# Editing an antibody Fv against a DUF5071 protein

The target was a DUF5071 domain-containing protein from Bacilli, and the sequence used may be just one domain of it. The site consisted of a loop carrying a proline, an asparagine and a tryptophan, together with neighbouring helices that mixed hydrophobic and charged side chains.

Target sequence: MGIEDLIPKDKFDDSHIDELNTIDKIEVIPILGTLLGWLKDPNWPVAQALFPVLPRFQFELIDHILEIFHSSDDIWKNEILLLMANFDKENIVILAPEIKRIMTNPTSGERLEGTVDYAKTLLDKFAL

Starting Fv: VH: QVQLQESGPGLVKPSQTLSLTCSFSGFSLSTSDQRYGWIRQPSGKGLEWLAHIFWNDEKMYNPSLKSRLTISKDTSKNQVSLKITSVTAADTAVYFCAHGRYKERRFDYWGQGTLVTVSS VL: DIQMTQSTSSLSASVGDRVTITCRASQSILNRLNWYQQKPGKAVKLLIYYASVLKSGVPSRFSGSGSGTDYTLTISSLQQEDFATYFCQQLLGYPWTFGQGTKLEIK

Computed backbone of the complex, before any changes:
């Protein structure tokens, strides 16, 4: 099975997501950005199945997460902040400057979509 | 000012189809990025999520009931509807409609509920 | 399906009491948990979402906490209007499921 066979074909295709729990992390790295893209709309089975699996890759996700925080998709940022509540503190510390930026210097979209509140909740959880 | 009001038949005989309607006032169903749901509560028991429909007509059903459920909306009547086929006494419950934003996993507004009894 | 258990079906309490209501999930739900208040003949009210975020307009005496499988709703000083049934709901995965409820009764 090639790694591309683990990429969901549509928002209902959650049949192979559990396999991500057992595959060598190095083999998943090339598709992590694509997998995070499914969290843009958290309503569907793929996004829901990925949510508990993705924290396994929390360190490898850091650069992708930074790219998301620099985008204009504030609902995606909100879902990522919720995902990060399930990360280890050491990886949250690496991301903390950007989480604090959301609190202290939010974009208008981050203010409108409540992203500031999700960032605050996350920092409070980790005593940062 | 948004109000949701359920209406239903009150009494339904076993094997019939139960039809429920949720009427909105102070809010238009043509509004983008919305979620409309149905939840029920059998007497003295917990709540059970049945289905929800989005503003663009995409739908999700409780898998255990999916074969008997149909959720729909009629924007011109400002109504959301639920049908349950082949009812039994287990379908006796208070039925609630509820509303929230599409990407938020919560129901911010609920109706007061309507009792439906399935009895011979 | 993810089961939600509220081990206490009813509590008796007095105005001014601190009340704690618990909810346990059959697996970790990653803070995807809401709390609702229900009174007979009234619309259900959302109190708390994402385990700990207080909905706008809900009195600050309500708070939520917990993680993993174990979650708690706390009312710091019970008021007359707080006598109701309280439900938790998980929203990690479909079907979304509720606890059976905890009825808070006047003593």
């Amino acid at each position: 099975m090639g790694i591309e066979d683990l990429i969901p074909k549509d928002k209902f295709d959650d049949s192979h997501i559990d396999e991500l729990n057992t595959i060598d992390k190095i083999e998943v790295i090339p598709i992590l950005g694509t997998l995070l893209g499914w969290l843009k709309d958290p309503n569907w089975p793929v996004a829901q199945a990925l949510f508990p699996v993705l924290p396994r890759f929390q360190f490898e996700l850091i650069d992708h997460i930074l790219e998301i925080f620099h985008s204009s998709d504030d609902i995606w940022k909100n879902e990522i902040l919720l995902l990060m509540a399930n990360f280890d503190k050491e990886n949250i510390v690496i991301l903390a400057p950007e989480i604090k930026r959301i609190m202290t210097n939010p974009t208008s979209g981050e203010r409108l979509e409540g992203t500031v509140d999700y960032a605050k909740t996350l920092l409070d959880k980790f005593a940062l | 000012q948004v109000q949701l009001q359920e209406s239903g038949p009150g009494l339904v005989k076993p094997s019939q189809t139960l039809s429920l309607t949720c009427s909105f006032s102070g809010f238009s169903l043509s509004t983008s990025d919305q979620r409309y749901g149905w939840i029920r509560q059998p007497s003295g028991k917990g709540l059970e999520w049945l289905a929800h429909i989005f503003w663009n007509d995409e739908k999700m059903y409780n898998p255990s009931l999916k074969s008997r459920l149909t959720i729909s909306k009629d924007t011109s009547k400002n109504q959301v509807s639920l049908k349950i086929t082949s009812v039994t006494a287990a379908d006796t419950a208070v039925y609630f409609c509820a509303h929230g934003r599409y990407k938020e996993r919560r129901f911010d507004y609920w109706g007061q509920g309507t009792l439906v009894t399935v009895s011979s | 399906d993810i089961q939600m258990t509220q081990s206490t079906s009813s509590l008796s309490a007095s105005v001014g009491d601190r009340v704690t209501i618990t909810c346990r999930a059959s697996q970790s739900i990653l803070n995807r948990l809401n709390w609702y208040q229900q009174k007979p003949g009234k619309a259900v009210k959302l109190l708390i979402y994402y385990a700990s975020v207080l909905k706008s307009g809900v009195p600050s005496r309500f708070s939520g906490s917990g993680s993993g499988t174990d979650y708690t709703l706390t009312i710091s000083s019970l008021q007359q209007e707080d006598f109701a049934t309280y439900f938790c709901q998980q929203l990690l995965g479909y079907p979304w499921t509720f606890g059976q409820g905890t009825k808070l009764e006047i003593k």

All structures and binding outcomes described here were computed, and none was measured. Residues are numbered sequentially along each chain, not by an antibody scheme. Each candidate was built on the best design so far, called the template, and compared with it.

In the starting model, the heavy chain gathered around the target loop from Asp41 to Trp44. The light chain lay mostly against the helices, near target Phe51, Glu79 and Asn86.

## 1. Heavy Glu58 to Val

Changing heavy Glu58 to Val in CDR-H2 made the modelled interaction much weaker. The glutamate had formed a salt bridge with target Lys11 and rested against target Trp44. Valine is shorter and uncharged, so losing that pairing was a plausible cause, but the candidate could not be placed reliably on the target and its contacts remained unknown. The starting design stayed as the template.

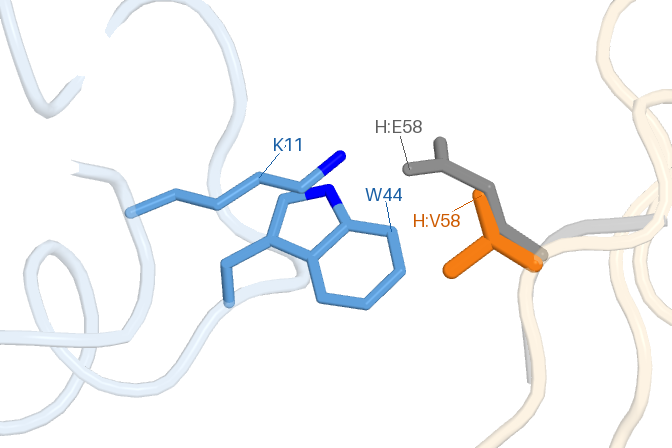
Heavy Glu58 to Val, overlaid on the earlier pose, with the old side chain in gray, the new one in orange and target Lys11 and Trp44 in blue. Only one of the repeated predictions is pictured each time, with dashes for its possible hydrogen bonds; only those that persist from model to model count as bonds in the text.

## 2. Heavy Arg105 to Leu

With heavy Arg105 changed to Leu in CDR-H3, the modelled interaction became much stronger. Arginine had lain against target Pro42, hydrogen-bonded to its backbone and paired with target Glu79. Leucine kept only the nonpolar contact with the proline, while light Val53 picked up target Tyr118. Burying a charge means stripping away its water, and the arginine's polar bonds may not have repaid that cost. This candidate became the template.

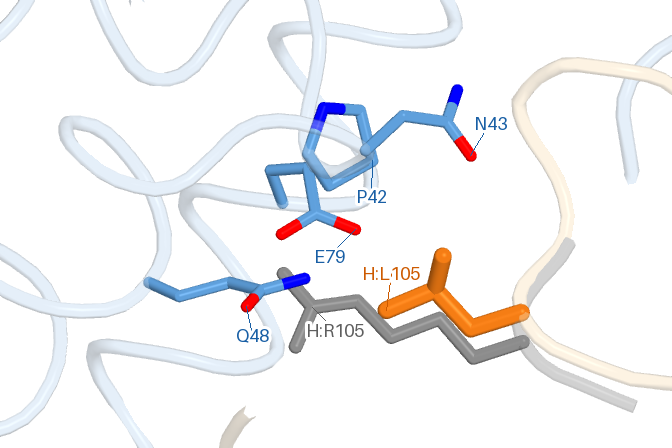
Heavy Arg105 to Leu beside target Pro42, Asn43, Gln48 and Glu79.

## 3. Heavy Lys103 to Arg

The CDR-H3 edit of heavy Lys103 to Arg left the modelled interaction about the same. Both side chains hydrogen-bonded to the backbone of target Lys40 and touched Ile75. Arginine added a salt bridge to target Asp73 but gave up contact with Asp41 and Pro42, so the gain and loss may have cancelled. The template kept lysine.

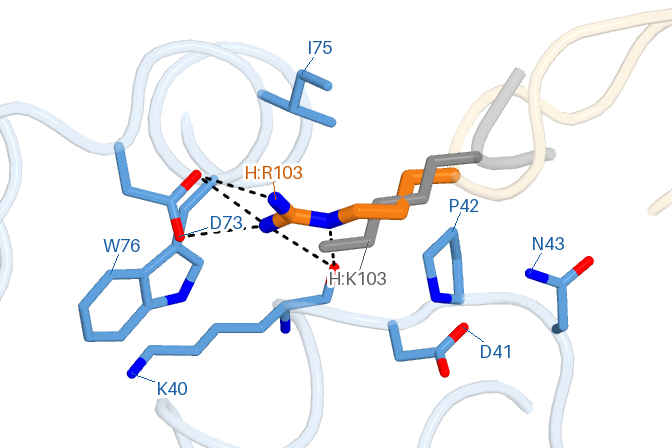
Heavy Lys103 to Arg, with target Lys40, Asp41, Pro42, Asp73 and Ile75.

## 4. Heavy Phe54 to Leu

Editing heavy Phe54 to Leu in CDR-H2 weakened the modelled interaction sharply. The phenyl ring had sat against target Asn43 and Trp44, whereas leucine found no lasting contact. Heavy Glu58 and Met60 also lost Trp44, and heavy Lys103 lost target Asp41, although light Tyr94 gained target Pro45. The ring probably helped seat the whole of CDR-H2 against the tryptophan. The edit was dropped.

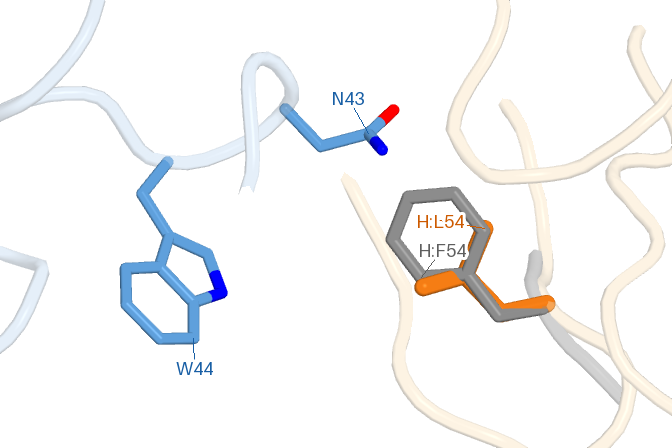
Heavy Phe54 to Leu next to target Asn43 and Trp44.

## 5. Light Leu30 to Phe and Asn31 to Leu

Light Leu30 to Phe and light Asn31 to Leu, made together in CDR-L1, gave a stronger modelled interaction. Phenylalanine retained the old contacts with target Phe51, Pro52 and Asn86, and its backbone now hydrogen-bonded to Asn86. Light Asn31 had only grazed that asparagine, while the new leucine settled against target Ala85. Fuller coverage of this largely nonpolar patch was the likely benefit, though neither edit could be credited alone. Both entered the template.

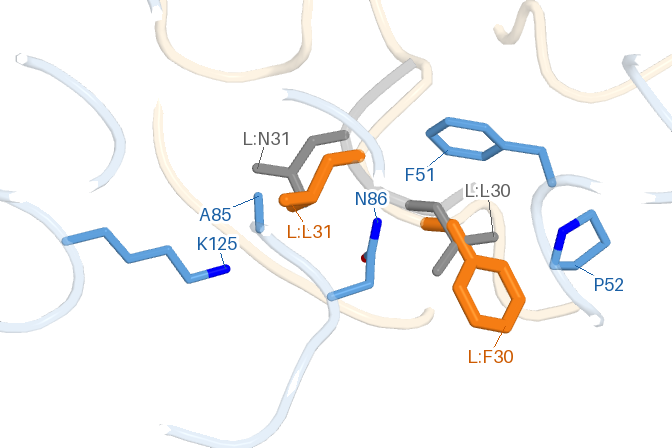
Light Leu30 to Phe and Asn31 to Leu, with target Phe51, Pro52, Ala85, Asn86 and Lys125.

## 6. Light Arg32 to Asn

When light Arg32 was changed to Asn in CDR-L1, the modelled interaction got weaker. Arginine had lain along target Phe51 and formed a salt bridge with Glu79. The short, neutral asparagine lost the bridge and scarcely reached the ring, suggesting that length, charge or both mattered here. Arginine was retained.

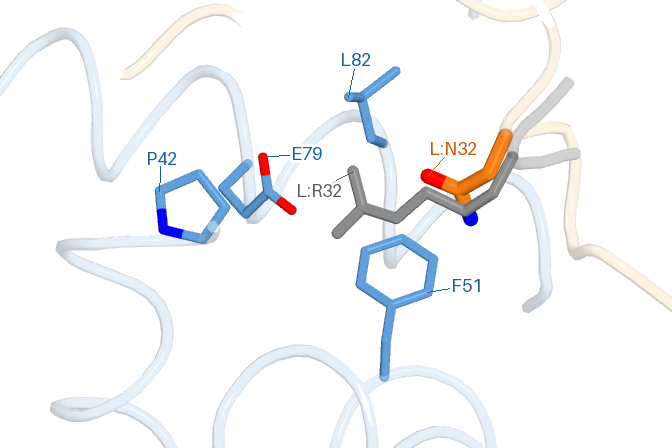
Light Arg32 to Asn among target Pro42, Phe51, Glu79 and Leu82.

## 7. Heavy Met60 to Gly and light Phe30 to Glu

This candidate combined heavy Met60 to Gly in CDR-H2 with light Phe30 to Glu in CDR-L1, and its modelled interaction was far weaker. Glycine had no side chain to replace methionine against target Trp44. Heavy Phe54 and Glu58 came away from that tryptophan too, and Phe54 also lost target Asn43.

Light Glu30 still touched target Phe51 and Pro52 and hydrogen-bonded to Asn86, but it brought a charge onto a nonpolar surface. Either edit could have done the damage, and neither was kept.

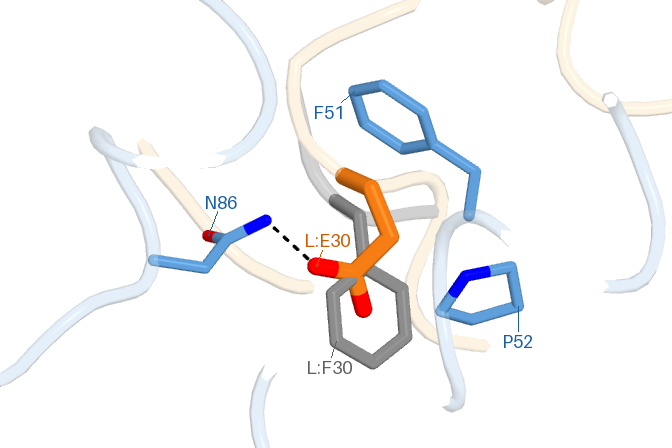
Light Phe30 to Glu against target Phe51, Pro52 and Asn86.

## 8. Heavy Lys103 to Tyr

Changing heavy Lys103 to Tyr in CDR-H3 strengthened the modelled interaction. Tyrosine stayed against target Asp41 and Ile75 but gave up lysine's contact with Pro42 and its hydrogen bond to the Lys40 backbone. Light Tyr49 also lost target Tyr118. These contacts did not explain the gain, though a rigid ring may have covered the isoleucine more favorably than flexible, charged lysine or arginine. Tyrosine was carried into the template.

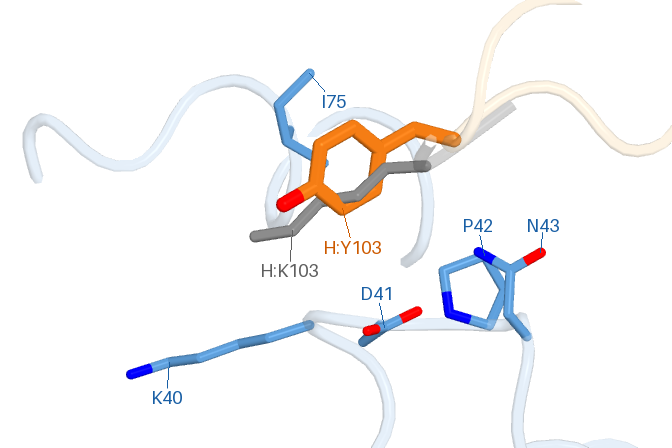
Heavy Lys103 to Tyr, with target Lys40, Asp41, Pro42, Asn43 and Ile75.

## 9. Heavy Phe54 to Trp and Leu105 to Trp

Pairing heavy Phe54 to Trp with heavy Leu105 to Trp made the modelled interaction much weaker. In CDR-H2, Trp54 still met target Asn43 and Trp44. In CDR-H3, Trp105 kept target Pro42, reached Gln48 and hydrogen-bonded to Glu79.

Their neighbours changed, however. Heavy Tyr103 traded target Asp41 for Pro42, and light Tyr94 lost its packing against target Asn43 and its backbone hydrogen bond to Gln48. One or both bulky rings may have crowded the interface. The template was left as it was.

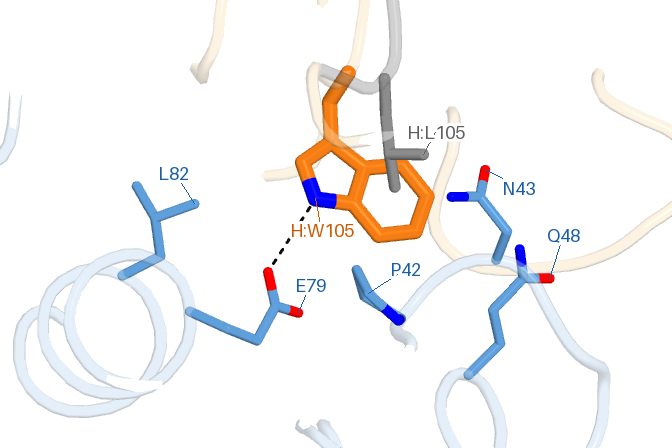
Heavy Leu105 to Trp near target Pro42, Asn43, Gln48, Glu79 and Leu82.

## 10. Light Phe30 to Trp

Light Phe30 to Trp made little difference to the modelled interaction. The larger ring preserved phenylalanine's contacts and extended to target Pro55, and light Leu31 gained target Asn86. Meanwhile, the backbone of light Tyr94 lost its hydrogen bond to target Gln48. The patch seemed to accept a bigger aromatic without rewarding it, and phenylalanine stayed.

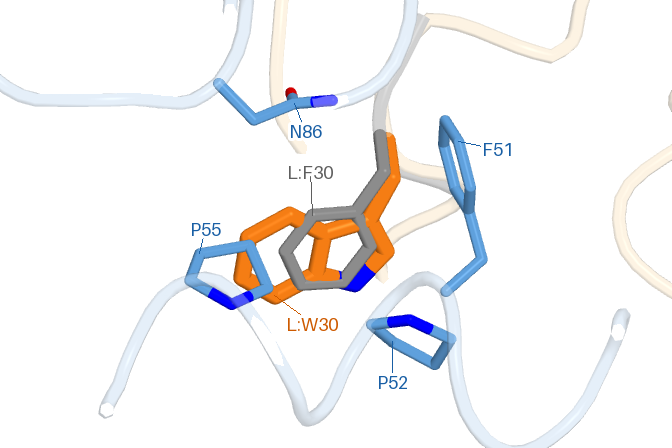
Light Phe30 to Trp over target Phe51, Pro52, Pro55 and Asn86.

## 11. Heavy Arg35 to Leu and light Arg32 to Leu

After heavy Arg35 to Leu in CDR-H1 and light Arg32 to Leu in CDR-L1, the modelled interaction was greatly weakened. The heavy edit removed a hydrogen bond to target Asn43. The light edit preserved contact with target Phe51 but removed the salt bridge to Glu79. Heavy Tyr103 also lost target Asp41, and light Tyr94 lost its backbone bond to target Gln48. At least one arginine probably did polar work that leucine could not replace, and both edits were discarded.

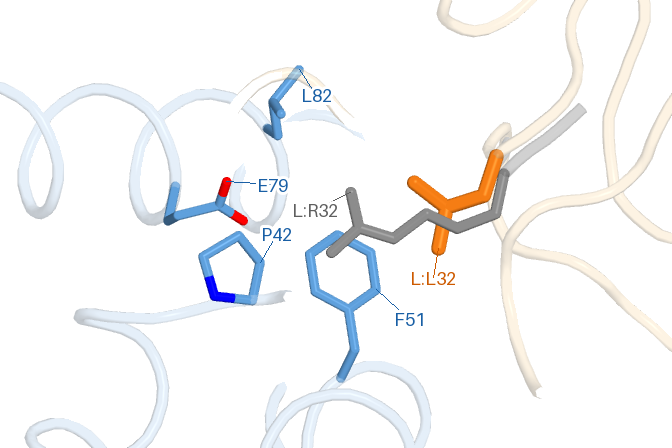
Light Arg32 to Leu, with target Pro42, Phe51, Glu79 and Leu82.

## 12. Light Gly93 to Leu

With light Gly93 changed to Leu in CDR-L3, the modelled interaction held roughly steady. Glycine had only brushed target Gln48, and leucine made fuller contact with it. A hydrophobic group presumably gained little from lying against a polar glutamine. The template kept glycine.

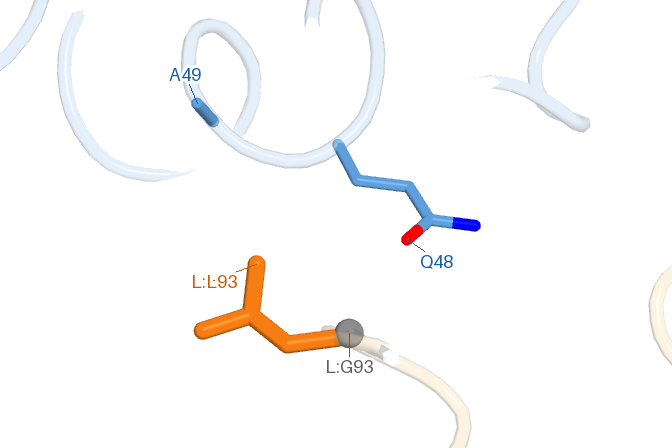
Light Gly93 to Leu beside target Gln48 and Ala49.

## 13. Light Arg32 to Tyr

Editing light Arg32 to Tyr produced a much weaker modelled interaction. Tyrosine still lay against target Phe51, but offered Glu79 a neutral hydrogen bond in place of the salt bridge. Light Tyr94 lost its packing against target Asn43 and its backbone bond to Gln48. New contacts from heavy Leu105, light Tyr49 and light Val53, to target Asn43, Tyr118 and Thr121 respectively, did not compensate.

Taken with the asparagine result, this suggested that positive charge mattered here, with the stiff ring perhaps adding a problem of fit. Arginine remained in the template.

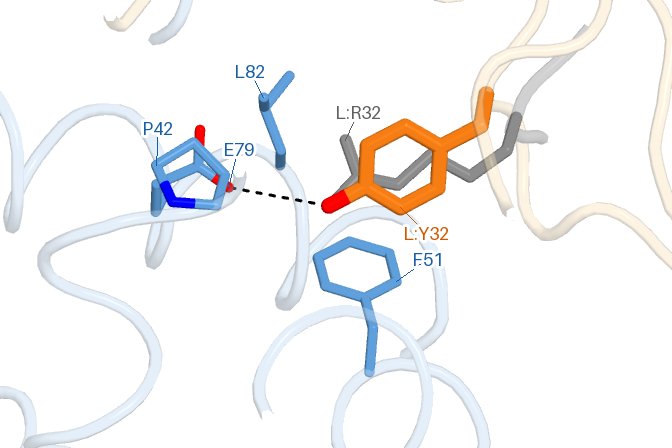
Light Arg32 to Tyr near target Pro42, Phe51, Glu79 and Leu82.

## 14. Heavy Arg101 to Asn

Heavy Arg101 to Asn in CDR-H3 left the modelled interaction essentially unchanged. The salt bridge to target Glu113 disappeared, asparagine found no regular partner, and heavy Tyr103 lost target Asp41. That bridge apparently contributed little, as often happens when water can solvate both charges. The edit was not adopted.

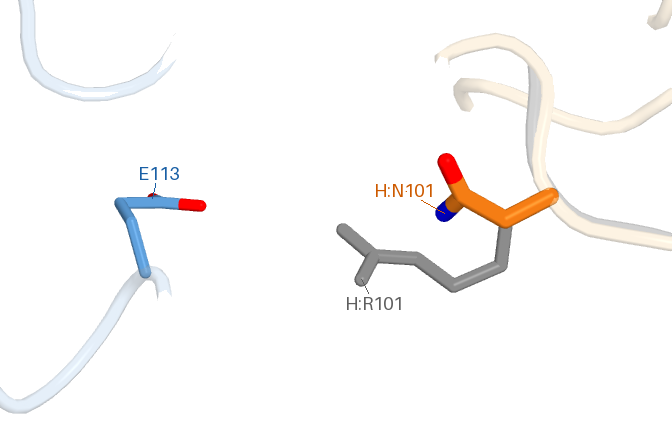
Heavy Arg101 to Asn opposite target Glu113.

## 15. Heavy Glu104 to Leu

Changing heavy Glu104 to Leu, also in CDR-H3, had no clear effect on the modelled interaction. Glutamate had made no persistent contact, and leucine merely skimmed target Tyr118. The position seemed too peripheral for either side chain to matter much, and glutamate was kept.

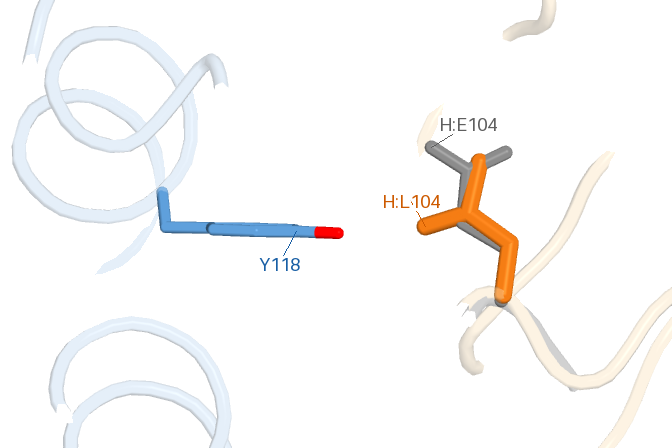
Heavy Glu104 to Leu near target Tyr118.

## The resulting design

Candidate 8 was the best overall, with a modelled interaction much stronger than that of the starting Fv and a confidently predicted interface. It carried heavy Lys103 to Tyr, heavy Arg105 to Leu, light Leu30 to Phe and light Asn31 to Leu.

Final Fv: VH: QVQLQESGPGLVKPSQTLSLTCSFSGFSLSTSDQRYGWIRQPSGKGLEWLAHIFWNDEKMYNPSLKSRLTISKDTSKNQVSLKITSVTAADTAVYFCAHGRYYELRFDYWGQGTLVTVSS VL: DIQMTQSTSSLSASVGDRVTITCRASQSIFLRLNWYQQKPGKAVKLLIYYASVLKSGVPSRFSGSGSGTDYTLTISSLQQEDFATYFCQQLLGYPWTFGQGTKLEIK

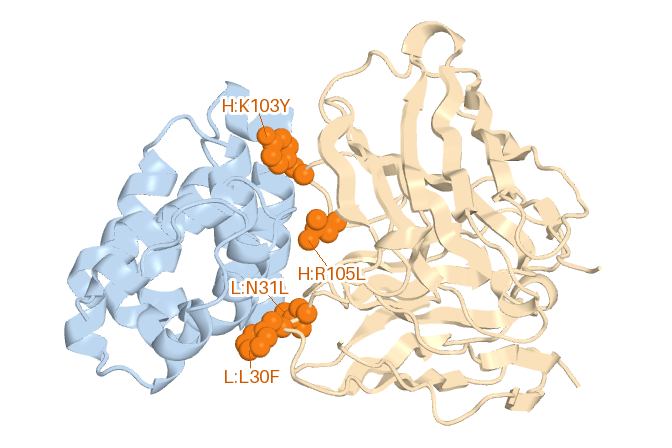
The whole final complex, with the target in pale blue, the Fv in pale orange and the side chains that differ from the start as orange spheres.

## What the predictions favored

Around the target loop, the predictions favored close packing with a few well-placed polar groups. Heavy Phe54, Glu58 and Met60 surrounded target Trp44, with the glutamate also pairing with Lys11. Heavy Arg35, heavy Tyr102 and light Tyr94 hydrogen-bonded to the loop, though none was tested alone. In CDR-H3, leucine at heavy 105 against target Pro42 and tyrosine at heavy 103 against target Ile75 were preferred to basic residues.

On the helices, the predictions favored an aromatic at light 30 together with leucine at light 31, covering target Phe51, Pro52 and Ala85. Light 32 did best as arginine, which could both lie along target Phe51 and pair with Glu79.

The changes to avoid were shrinking the side chains around target Trp44, removing the charge at light 32, and placing tryptophan at both heavy 54 and 105. Extra contacts at the margins brought no clear predicted gain. Salt bridges had to be judged individually: heavy Arg105 and light Arg32 both paired with target Glu79, yet the predictions favored replacing the first and keeping the second.